Target, a glycosyltransferase subfamily 4-like N-terminal domain-containing protein: MFKVLHIWNTAGVASIIGKYMDRIYGTKSYIMMRRSFDKFGLTTYGDCFNDRAKLFLLRSLWKAKDFSLIHIHSLDKLVPVIRFLYPKKPIILHYHGSDIRGRWKEKRKYYSKADKVFVSSPDLLEGFKNEEAIYIPNPVDTELFYPRGIQRLRKAFHIYYNANDIAEILAKRYNLELVVHNREKEPIPYRKLGEILSKYEYYIDVKRSEGKVIKAISKTALEALACGCKVIKYDGEILKELPLENMPEEVIERIWLVYKDLIL

Starting design, a 79-residue minibinder: MKLKKPTIRIIRNTPDGPETMILKFEDDDPLDVEEAAKELKVVGVVNDEPESSTIVSFFDEDGNEVVRVKGENKDEEED

Backbone model:
Amino acid sequence: MFKVLHIWNTAGVASIIGKYMDRIYGTKSYIMMRRSFDKFGLTTYGDCFNDRAKLFLLRSLWKAKDFSLIHIHSLDKLVPVIRFLYPKKPIILHYHGSDIRGRWKEKRKYYSKADKVFVSSPDLLEGFKNEEAIYIPNPVDTELFYPRGIQRLRKAFHIYYNANDIAEILAKRYNLELVVHNREKEPIPYRKLGEILSKYEYYIDVKRSEGKVIKAISKTALEALACGCKVIKYDGEILKELPLENMPEEVIERIWLVYKDLIL
Amino acid sequence: MKLKKPTIRIIRNTPDGPETMILKFEDDDPLDVEEAAKELKVVGVVNDEPESSTIVSFFDEDGNEVVRVKGENKDEEED
């Protein structure tokens, strides 16, 4: 049986990969996450631990013994340690955003020791040399995010990410009432997000980090597309449907081919 | 025993000689080293290669070894 350990569950992506991989290819996936970092319930598949940081890291290193392949999300400092402990075990390192953006030179000492490096959006390829990293689109869990068949409000939903000024400009441009939600003040359980998104005709996808607009499409924007929202990007472009490449079956097939190549 | 800045030394004794890795942590979040060592024994310290062995040692901030865990082999399973 092909067993995969996912260490960390950045944005819930490991949970989605593990669930669909196990279902489609008969693998046995184990996702480890710390509960204190999963306040929105993004670990829909796998285990959350109450461990403090050091114990969690040690537990994940020891757990890796029992697995055919180690798929590490964001926590690149673990790569050299796992390579040391298990010299022949395949390691995938998967970056998701701020865990690598602008830090490619700094982090080379870690990702150079992985067998494969994945990035979740095309802009993250910018700082890698050719073929050092593979773009793997974020999968959307279409069992959680789907059209509900309810009448939508002609409003734009926006989750606050330091860019409300841009969101207001975009809503005004399209003559839409803006509904802004701050998840830090009022958390939205992940399993309820699809229901909320389905109430709106539009979702506005703008985020600012360290004073700069993030040009990558967010996972929430992809989830909104899956729910049937039209998505307004930071530059005003409107997306109307979830791209085929973000369908979980398509993403899992691409990842499965890499898994097979590393094991064989 | 709870240590804020433990040092963890991992030694793999291989047919080509010993290999050592040192783990240090930047934060002060305490680690219960006896709990960590117990967890290591439950999971089993890894000997992926039959001619290798692994020793994990925990050190306090003064450099004193406070806990040592040796990897198990097939002979120890019979006990």
């Amino acid at each position: 049986m092909f067993k995969v350990l996912h260490i960390w569950n950045t944005a819930g992506v490991a949970s989605i990969i593990g669930k669909y991989m196990d279902r489609i290819y008969g693998t046995k996936s184990y996702i480890m996450m710390r509960r204190s970092f999963d306040k929105f319930g993004l670990t829909t598949y796998g285990d959350c631990f109450n461990d403090r940081a050091k114990l969690f890291l040690l537990r994940s290193l020891w757990k890796a013994k029992d697995f055919s392949l180690i798929h590490i999300h964001s926590l690149d400092k673990l790569v050299p340690v796992i390579r040391f402990l298990y010299p022949k075990k395949p390691i995938i390192l998967h970056y998701h955003g701020s865990d690598i953006r602008g830090r490619w030179k700094e982090k080379r000492k870690y990702y150079s020791k992985a067998d494969k490096v994945f990035v979740s959006s095309p802009d993250l390829l910018e700082g890698f040399k050719n073929e050092e990293a593979i773009y793997i689109p974020n999968p959307v869990d279409t069992e959680l995010f789907y059209p509900r068949g309810i009448q939508r409000l002609r409003k734009a939903f926006h989750i606050y990410y330091n860019a409300n000024d841009i969101a207001e400009i975009l809503a005004k441009r399209y003559n839409l009432e803006l509904v802004v939600h701050n998840r830090e003040k009022e958390p939205i359980p992940y399993r309820k997000l699809g229901e909320i998104l389905s109430k709106y005709e539009y979702y506005i996808d703008v985020k600012r980090s360290e004073g700069k607009v993030i040009k990558a499409i967010s996972k929430t924007a992809l989830e909104a597309l899956a729910c049937g929202c039209k998505v307004i990007k930071y530059d005003g472009e409107i997306l109307k449907e979830l791209p085929l490449e973000n369908m979980p079956e398509e993403v899992i097939e691409r990842i499965w081919l890499v898994y097979k190549d590393l094991i064989l | 025993m709870k240590l804020k800045k433990p040092t963890i030394r991992i030694i793999r004794n291989t047919p080509d000689g010993p290999e050592t890795m040192i783990l240090k942590f930047e934060d002060d979040d305490p680690l219960d080293v006896e709990e960590a060592a117990k967890e290591l024994k439950v999971v089993g310290v890894v000997n992926d290669e039959p001619e290798s062995s692994t020793i994990v040692s925990f050190f306090d901030e003064d450099g004193n070894e406070v806990v040592r865990v040796k990897g198990e082999n097939k002979d120890e399973e019979e006990d």

The site lay mostly on the target's helices. Leu55, Leu58, Trp62, Val81, Phe84 and Leu85 offered a hydrophobic surface, accompanied by the basic residues Arg52, Lys54, Arg59 and Lys65. All structures and outcomes described here were computed, not measured.

In the starting design, the binder's first two strands covered target Val81, Phe84 and Leu85, while its first helix lay against Leu55, Arg59 and Trp62. An acidic binder loop between the second strand and that helix met target Arg52 and Lys54. Each candidate was made from, and compared with, the best design up to that point, called the parent.

Mutating binder Asp27 to Glu and Asp29 to Gln gave what was predicted to be a far poorer binder than the parent. In the acidic loop, Asp27 had formed a salt bridge with target Lys54. Asp29 had formed one with target Arg52, while also hydrogen bonding to the backbone of Ala53 and, through its own backbone, to Lys54. The candidate could not be placed reliably on the target. Lengthening both side chains and removing a charge may have upset a closely fitted polar network, though neither mutation was tested alone. Both were dropped.

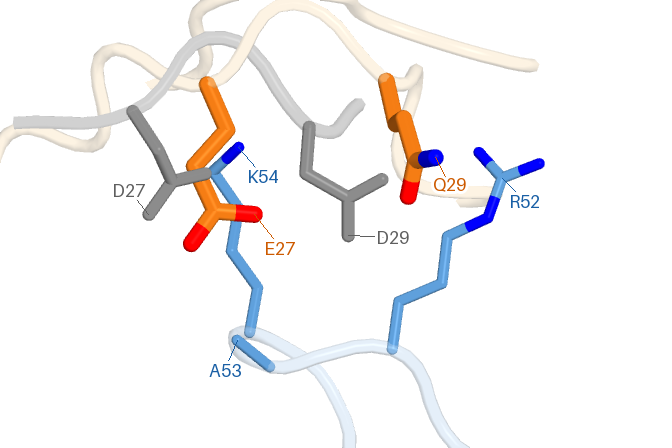
Binder Asp27 to Glu and Asp29 to Gln beside target Arg52, Ala53 and Lys54, with old side chains in gray, new ones in orange and target residues in blue. Here and below, any dashes link polar atoms that lie close in one sampled model; only those that persist from model to model count as bonds in the text.

Per the model, binding fell sharply after Pro30 to Gln in the same binder loop. The proline had only grazed target Arg52, yet without it no convincing bound arrangement emerged. So light a contact hardly explained the loss. Proline restricts the backbone, and it may have held the neighboring residues in position to meet the target. Pro30 stayed.

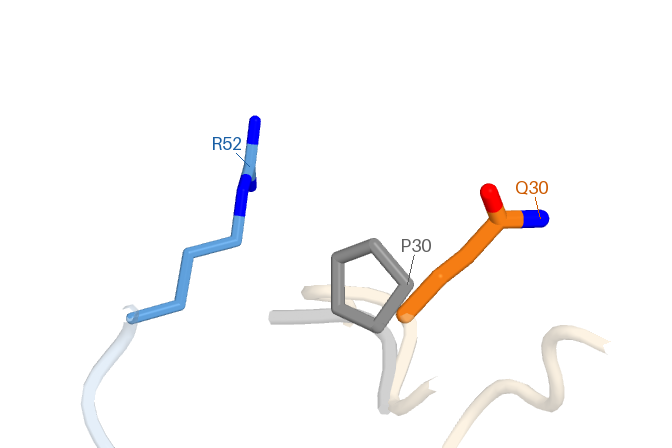
Binder Pro30 to Gln near target Arg52, with the candidate overlaid on the parent's pose.

Thr54 to Val, in the binder's third strand, was predicted to be favorable for binding. Neither residue kept up any contact with the target, so the interface offered no direct explanation. Valine retains the branched shape that suits a strand while exchanging a hydroxyl for a methyl group, which may have helped the binder's own packing. This candidate became the parent.

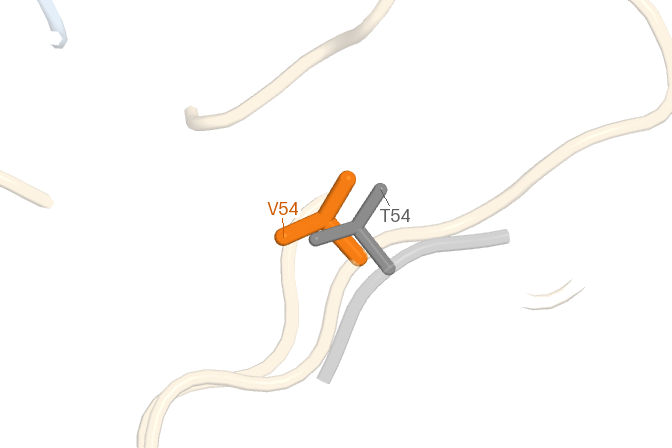
Binder Thr54 to Val, with no target residue close enough to be drawn.

For binder Glu19 to Trp together with Val56 to Met, the prediction was worse binding. Trp19 lay against target Phe84, as the glutamate had. Val56 had rested on target Trp62, whereas Met56 only brushed Leu58. Contacts along the binder's helix also shifted: Lys41 gained target Trp62 and Val43 gained Lys65, while Glu35 and Glu39 lost their packing against target Leu55 and Arg59. The longer methionine may have changed how the helix sat, but the effects of the two mutations could not be separated. Neither was carried forward.

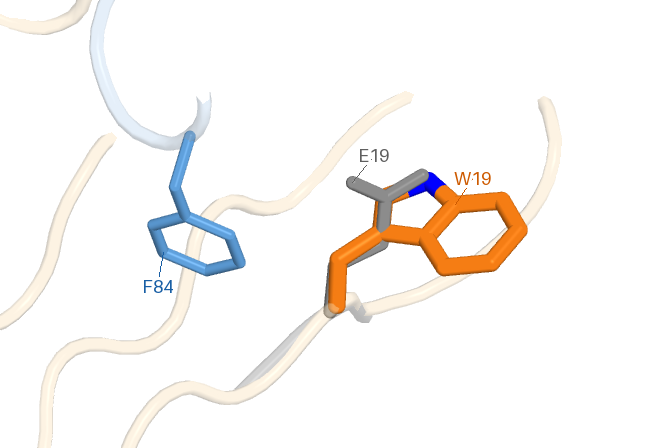
Binder Glu19 to Trp beside target Phe84.

Leu31 to Phe in the binder was modelled as affinity-neutral. From the loop ahead of the helix, the leucine had nestled against target Lys54, Leu55 and Leu58. Phenylalanine kept Lys54 and Leu58 but no longer reached Leu55. The patch seemed to accept a larger hydrophobic group without rewarding the extra bulk, and the parent kept its leucine.

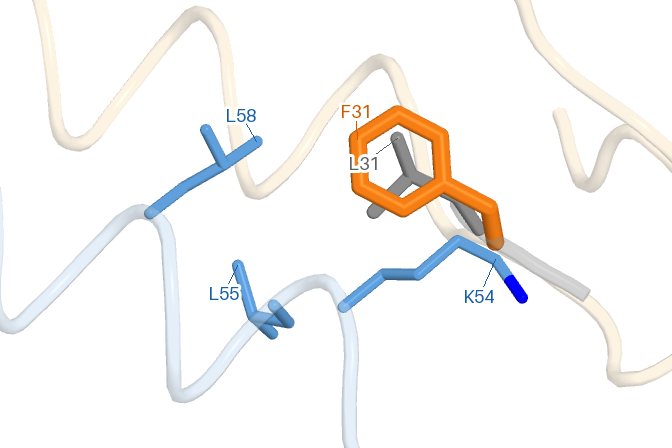
Binder Leu31 to Phe among target Lys54, Leu55 and Leu58.

With Asp27 to Pro and Asp48 to Ser, the binder was expected to be much poorer than the parent. Asp27 had paired with target Lys54, and Asp48, in another loop, had leaned on target Tyr86 and hydrogen bonded to the backbone of Lys88. The new complex was too uncertain for its contacts to be read. Proline cannot form a salt bridge and could have distorted the acidic loop, although the serine may also have contributed. The parent was unchanged.

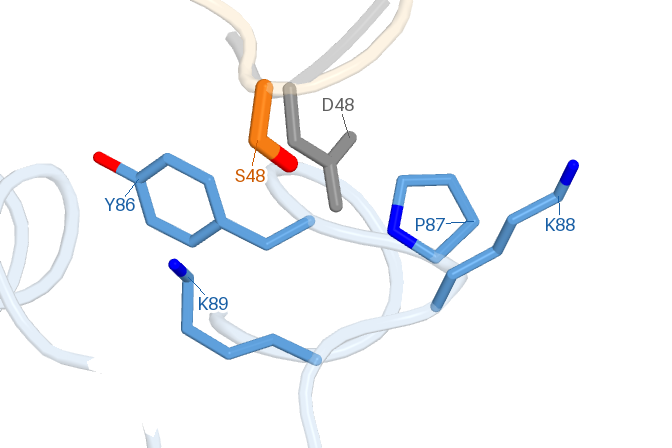
Binder Asp48 to Ser near target Tyr86, Pro87, Lys88 and Lys89.

Computed binding moved neither up nor down to any clear degree after binder Asp48 to Trp. The tryptophan stayed against target Tyr86 and added packing with Lys65, while the hydrogen bond to the Lys88 backbone disappeared. Either that bond mattered little or the new packing made up for it. This cast more suspicion on Asp27 to Pro in the previous candidate without clearing the serine, which is too small to pack as tryptophan does. Asp48 was retained.

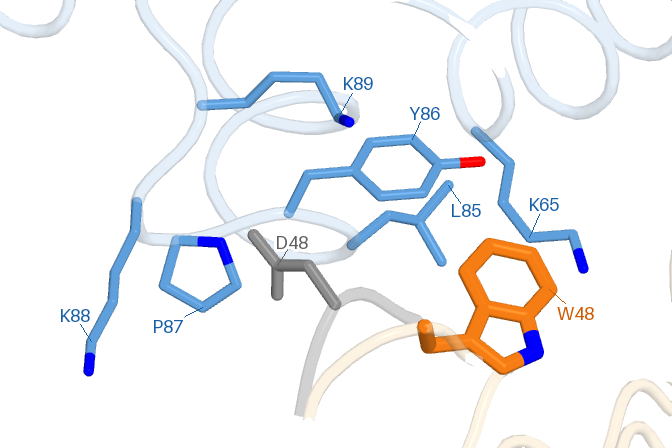
Binder Asp48 to Trp with target Lys65 and the stretch from Leu85 to Lys89.

Arg12 to Leu, in the binder's first strand, was strongly unfavorable for predicted binding. The arginine had lain along target Phe84 and Pro87 and hydrogen bonded to the backbone of Phe84. With leucine, the model found no dependable placement for the binder. Leucine is shorter and its side chain cannot donate a hydrogen bond, so hydrophobicity alone was apparently no substitute, even beside these nonpolar residues. The mutation was discarded.

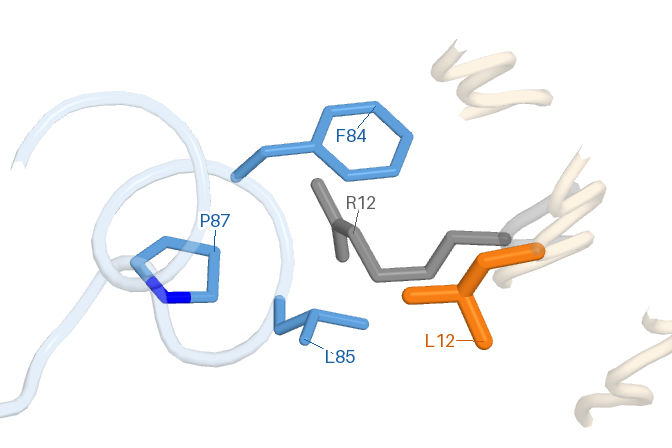
Binder Arg12 to Leu near target Phe84, Leu85 and Pro87, with the candidate superimposed on the parent's pose.

In short, binder Val43 to Ser with Asn47 to Ser meant better predicted binding. In the helix, Val43 had packed against target Trp62, and Ser43 made only glancing contact with Trp62 and Lys65. In the following loop, Asn47 had skimmed target Leu85 and Tyr86, whereas Ser47 hydrogen bonded to the backbone of Leu85. That bond was a plausible source of the gain, but no candidate isolated it. Both serines joined Val54 in the new parent.

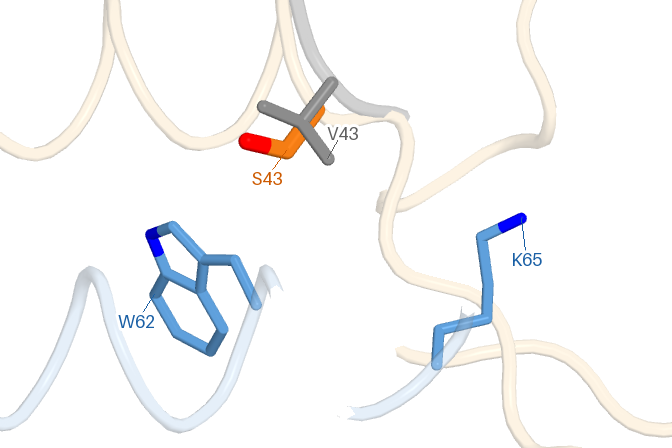
Binder Val43 to Ser beside target Trp62 and Lys65.

Val42 to Ser, also in the binder's helix, came out as affinity-enhancing in the model. Position 42 had no persistent contact with the target before or after. Elsewhere, binder Val45 gained packing against target Lys65, while binder Asp48 and Phe58 lost theirs against Tyr86 and Leu58, respectively. Removing a branched side chain may have let the helix and the next loop settle differently, though the contacts did not establish why that would help. Ser42 was carried into the parent.

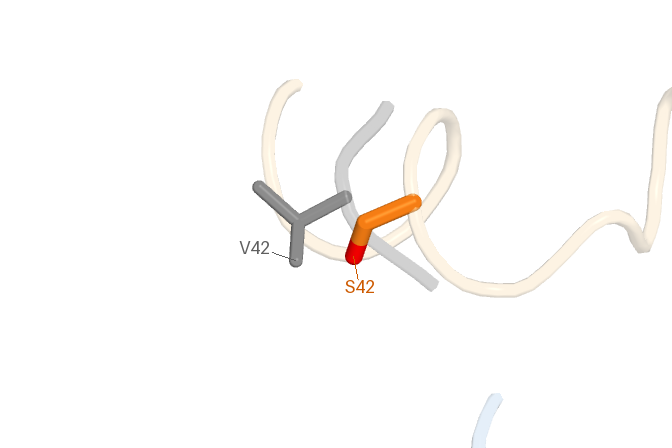
Binder Val42 to Ser, with no target residue near enough to appear.

Glu19 to Val left the binder about on par with the parent in predicted binding. Valine sat against target Phe84, just as glutamate and tryptophan had. This suggested that the second-strand position supplied some side-chain surface for the ring and had little need of a negative charge. Glu19 remained in place.

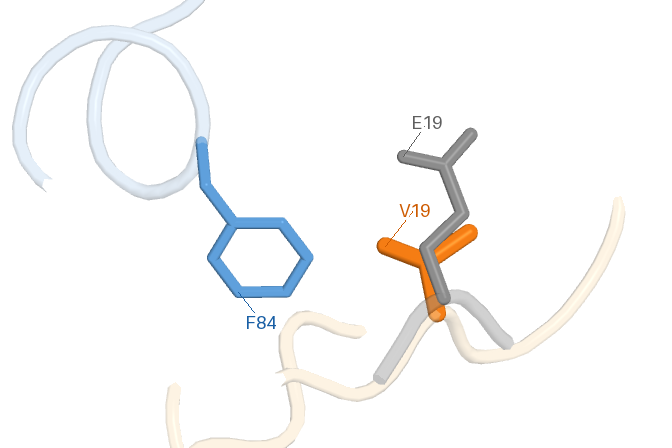
Binder Glu19 to Val next to target Phe84.

Modelled binding dropped steeply after binder Leu31 to Lys. The leucine had fitted against target Lys54, Leu55 and Leu58, and the lysine candidate yielded no trustworthy complex. A positive charge was probably costly against the two target leucines and next to another lysine. Since phenylalanine had been tolerated, the position appeared to depend more on hydrophobic character than on exact shape. The parent stood.

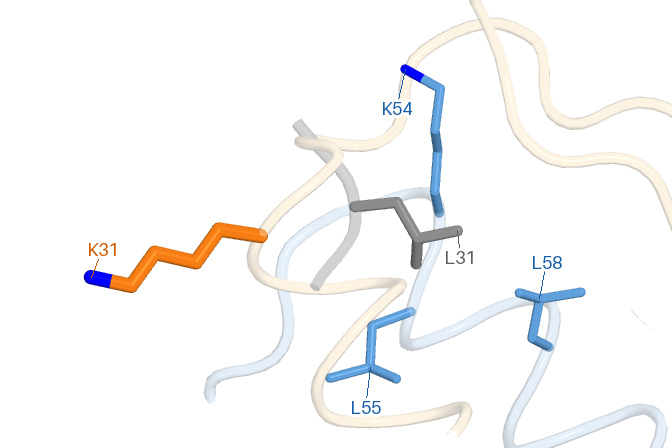
Binder Leu31 to Lys among target Lys54, Leu55 and Leu58, with the candidate placed in the parent's pose.

Ser43 to Glu in the binder's helix was computed to be highly unfavorable for binding. In this parent, Ser43 rested against target Trp62. Glutamate kept that contact and added packing and a salt bridge with target Lys63, but it also came close to the negatively charged Asp66. Binder Val45 lost target Lys65, and the backbone of binder Lys4 lost a hydrogen bond to target Lys54. Charge repulsion and these losses may together have outweighed the new salt bridge. Ser43 was kept.

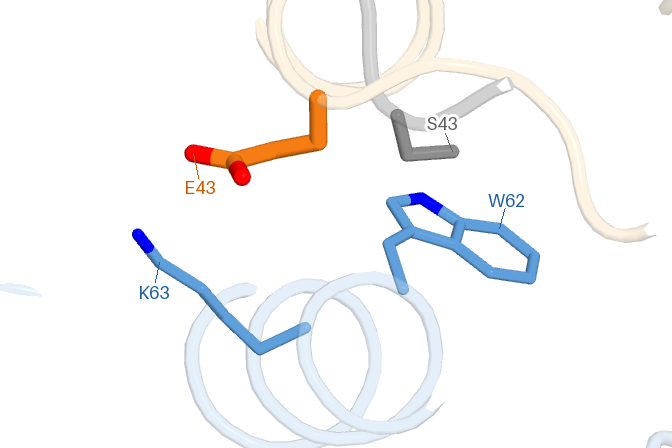
Binder Ser43 to Glu beside target Trp62 and Lys63.

For Asp28 to Leu in the binder's acidic loop, the model pointed to far worse binding. The aspartate had scarcely reached target Lys54, whereas leucine packed against it. Binder Asp32 also gained a salt bridge with target Arg52 and contact with Leu55, and binder Ala36 met target Leu58. However, binder Lys4 lost its backbone hydrogen bond to target Lys54, Pro6 lost its packing on the same lysine, and Asp29 lost its bond to the target Ala53 backbone. The added contacts seemed to come at the expense of a better loop arrangement, and removing a negative charge near basic residues may also have hurt. The mutation was not adopted.

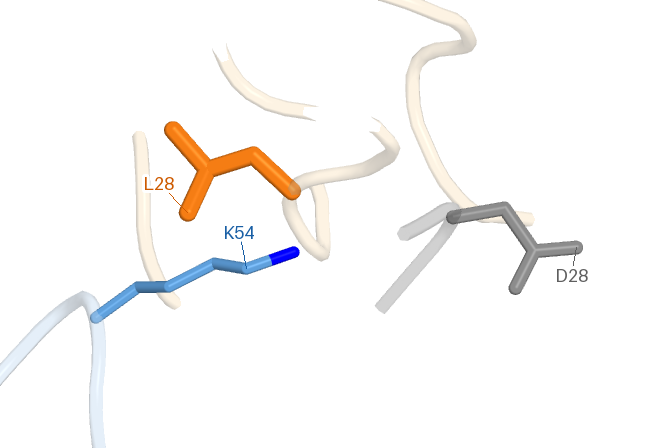
Binder Asp28 to Leu beside target Lys54, with the parent overlaid on the candidate's pose.

The best design overall combined Val42 to Ser, Val43 to Ser, Asn47 to Ser and Thr54 to Val. It was predicted to bind far better than the starting design, and its interface was modelled with confidence.

Final design: MKLKKPTIRIIRNTPDGPETMILKFEDDDPLDVEEAAKELKSSGVVSDEPESSVIVSFFDEDGNEVVRVKGENKDEEED

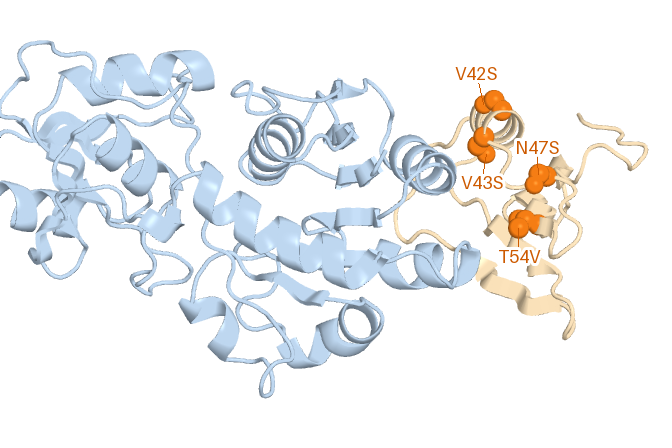
The whole final complex, with the target in pale blue, the binder in pale orange and the side chains that differ from the start as orange spheres.

For this target, the predictions favored broad hydrophobic coverage supported by closely fitted polar contacts. Binder Ile10, Met21 and Leu23 covered the target's Val81, Phe84 and Leu85 patch, Ile8 and Leu31 met target Leu58, and Leu40, Val45 and Val56 gathered around target Trp62. Binder position 31 called for a nonpolar side chain, either Leu or Phe. The preferred polar anchors were binder Asp27 and Asp29 against target Lys54 and Arg52, with Asp28 and Pro30 preserved beside them, and binder Arg12 bonded to the target Phe84 backbone. Binder Glu35 and Glu39 paired with target Arg59, though neither was varied.

The predictions also favored serine at binder position 42, serines at 43 and 47 as a pair, and valine at 54, so the gains came from positions that had been at the edge of the interface or away from it. Valine at 19 and tryptophan at 48 were tolerated without benefit. They argued against reworking binder residues 27 to 30, replacing Arg12 with leucine, putting a positive charge at 31, combining Trp19 with Met56, or placing an acid at 43 near target Asp66.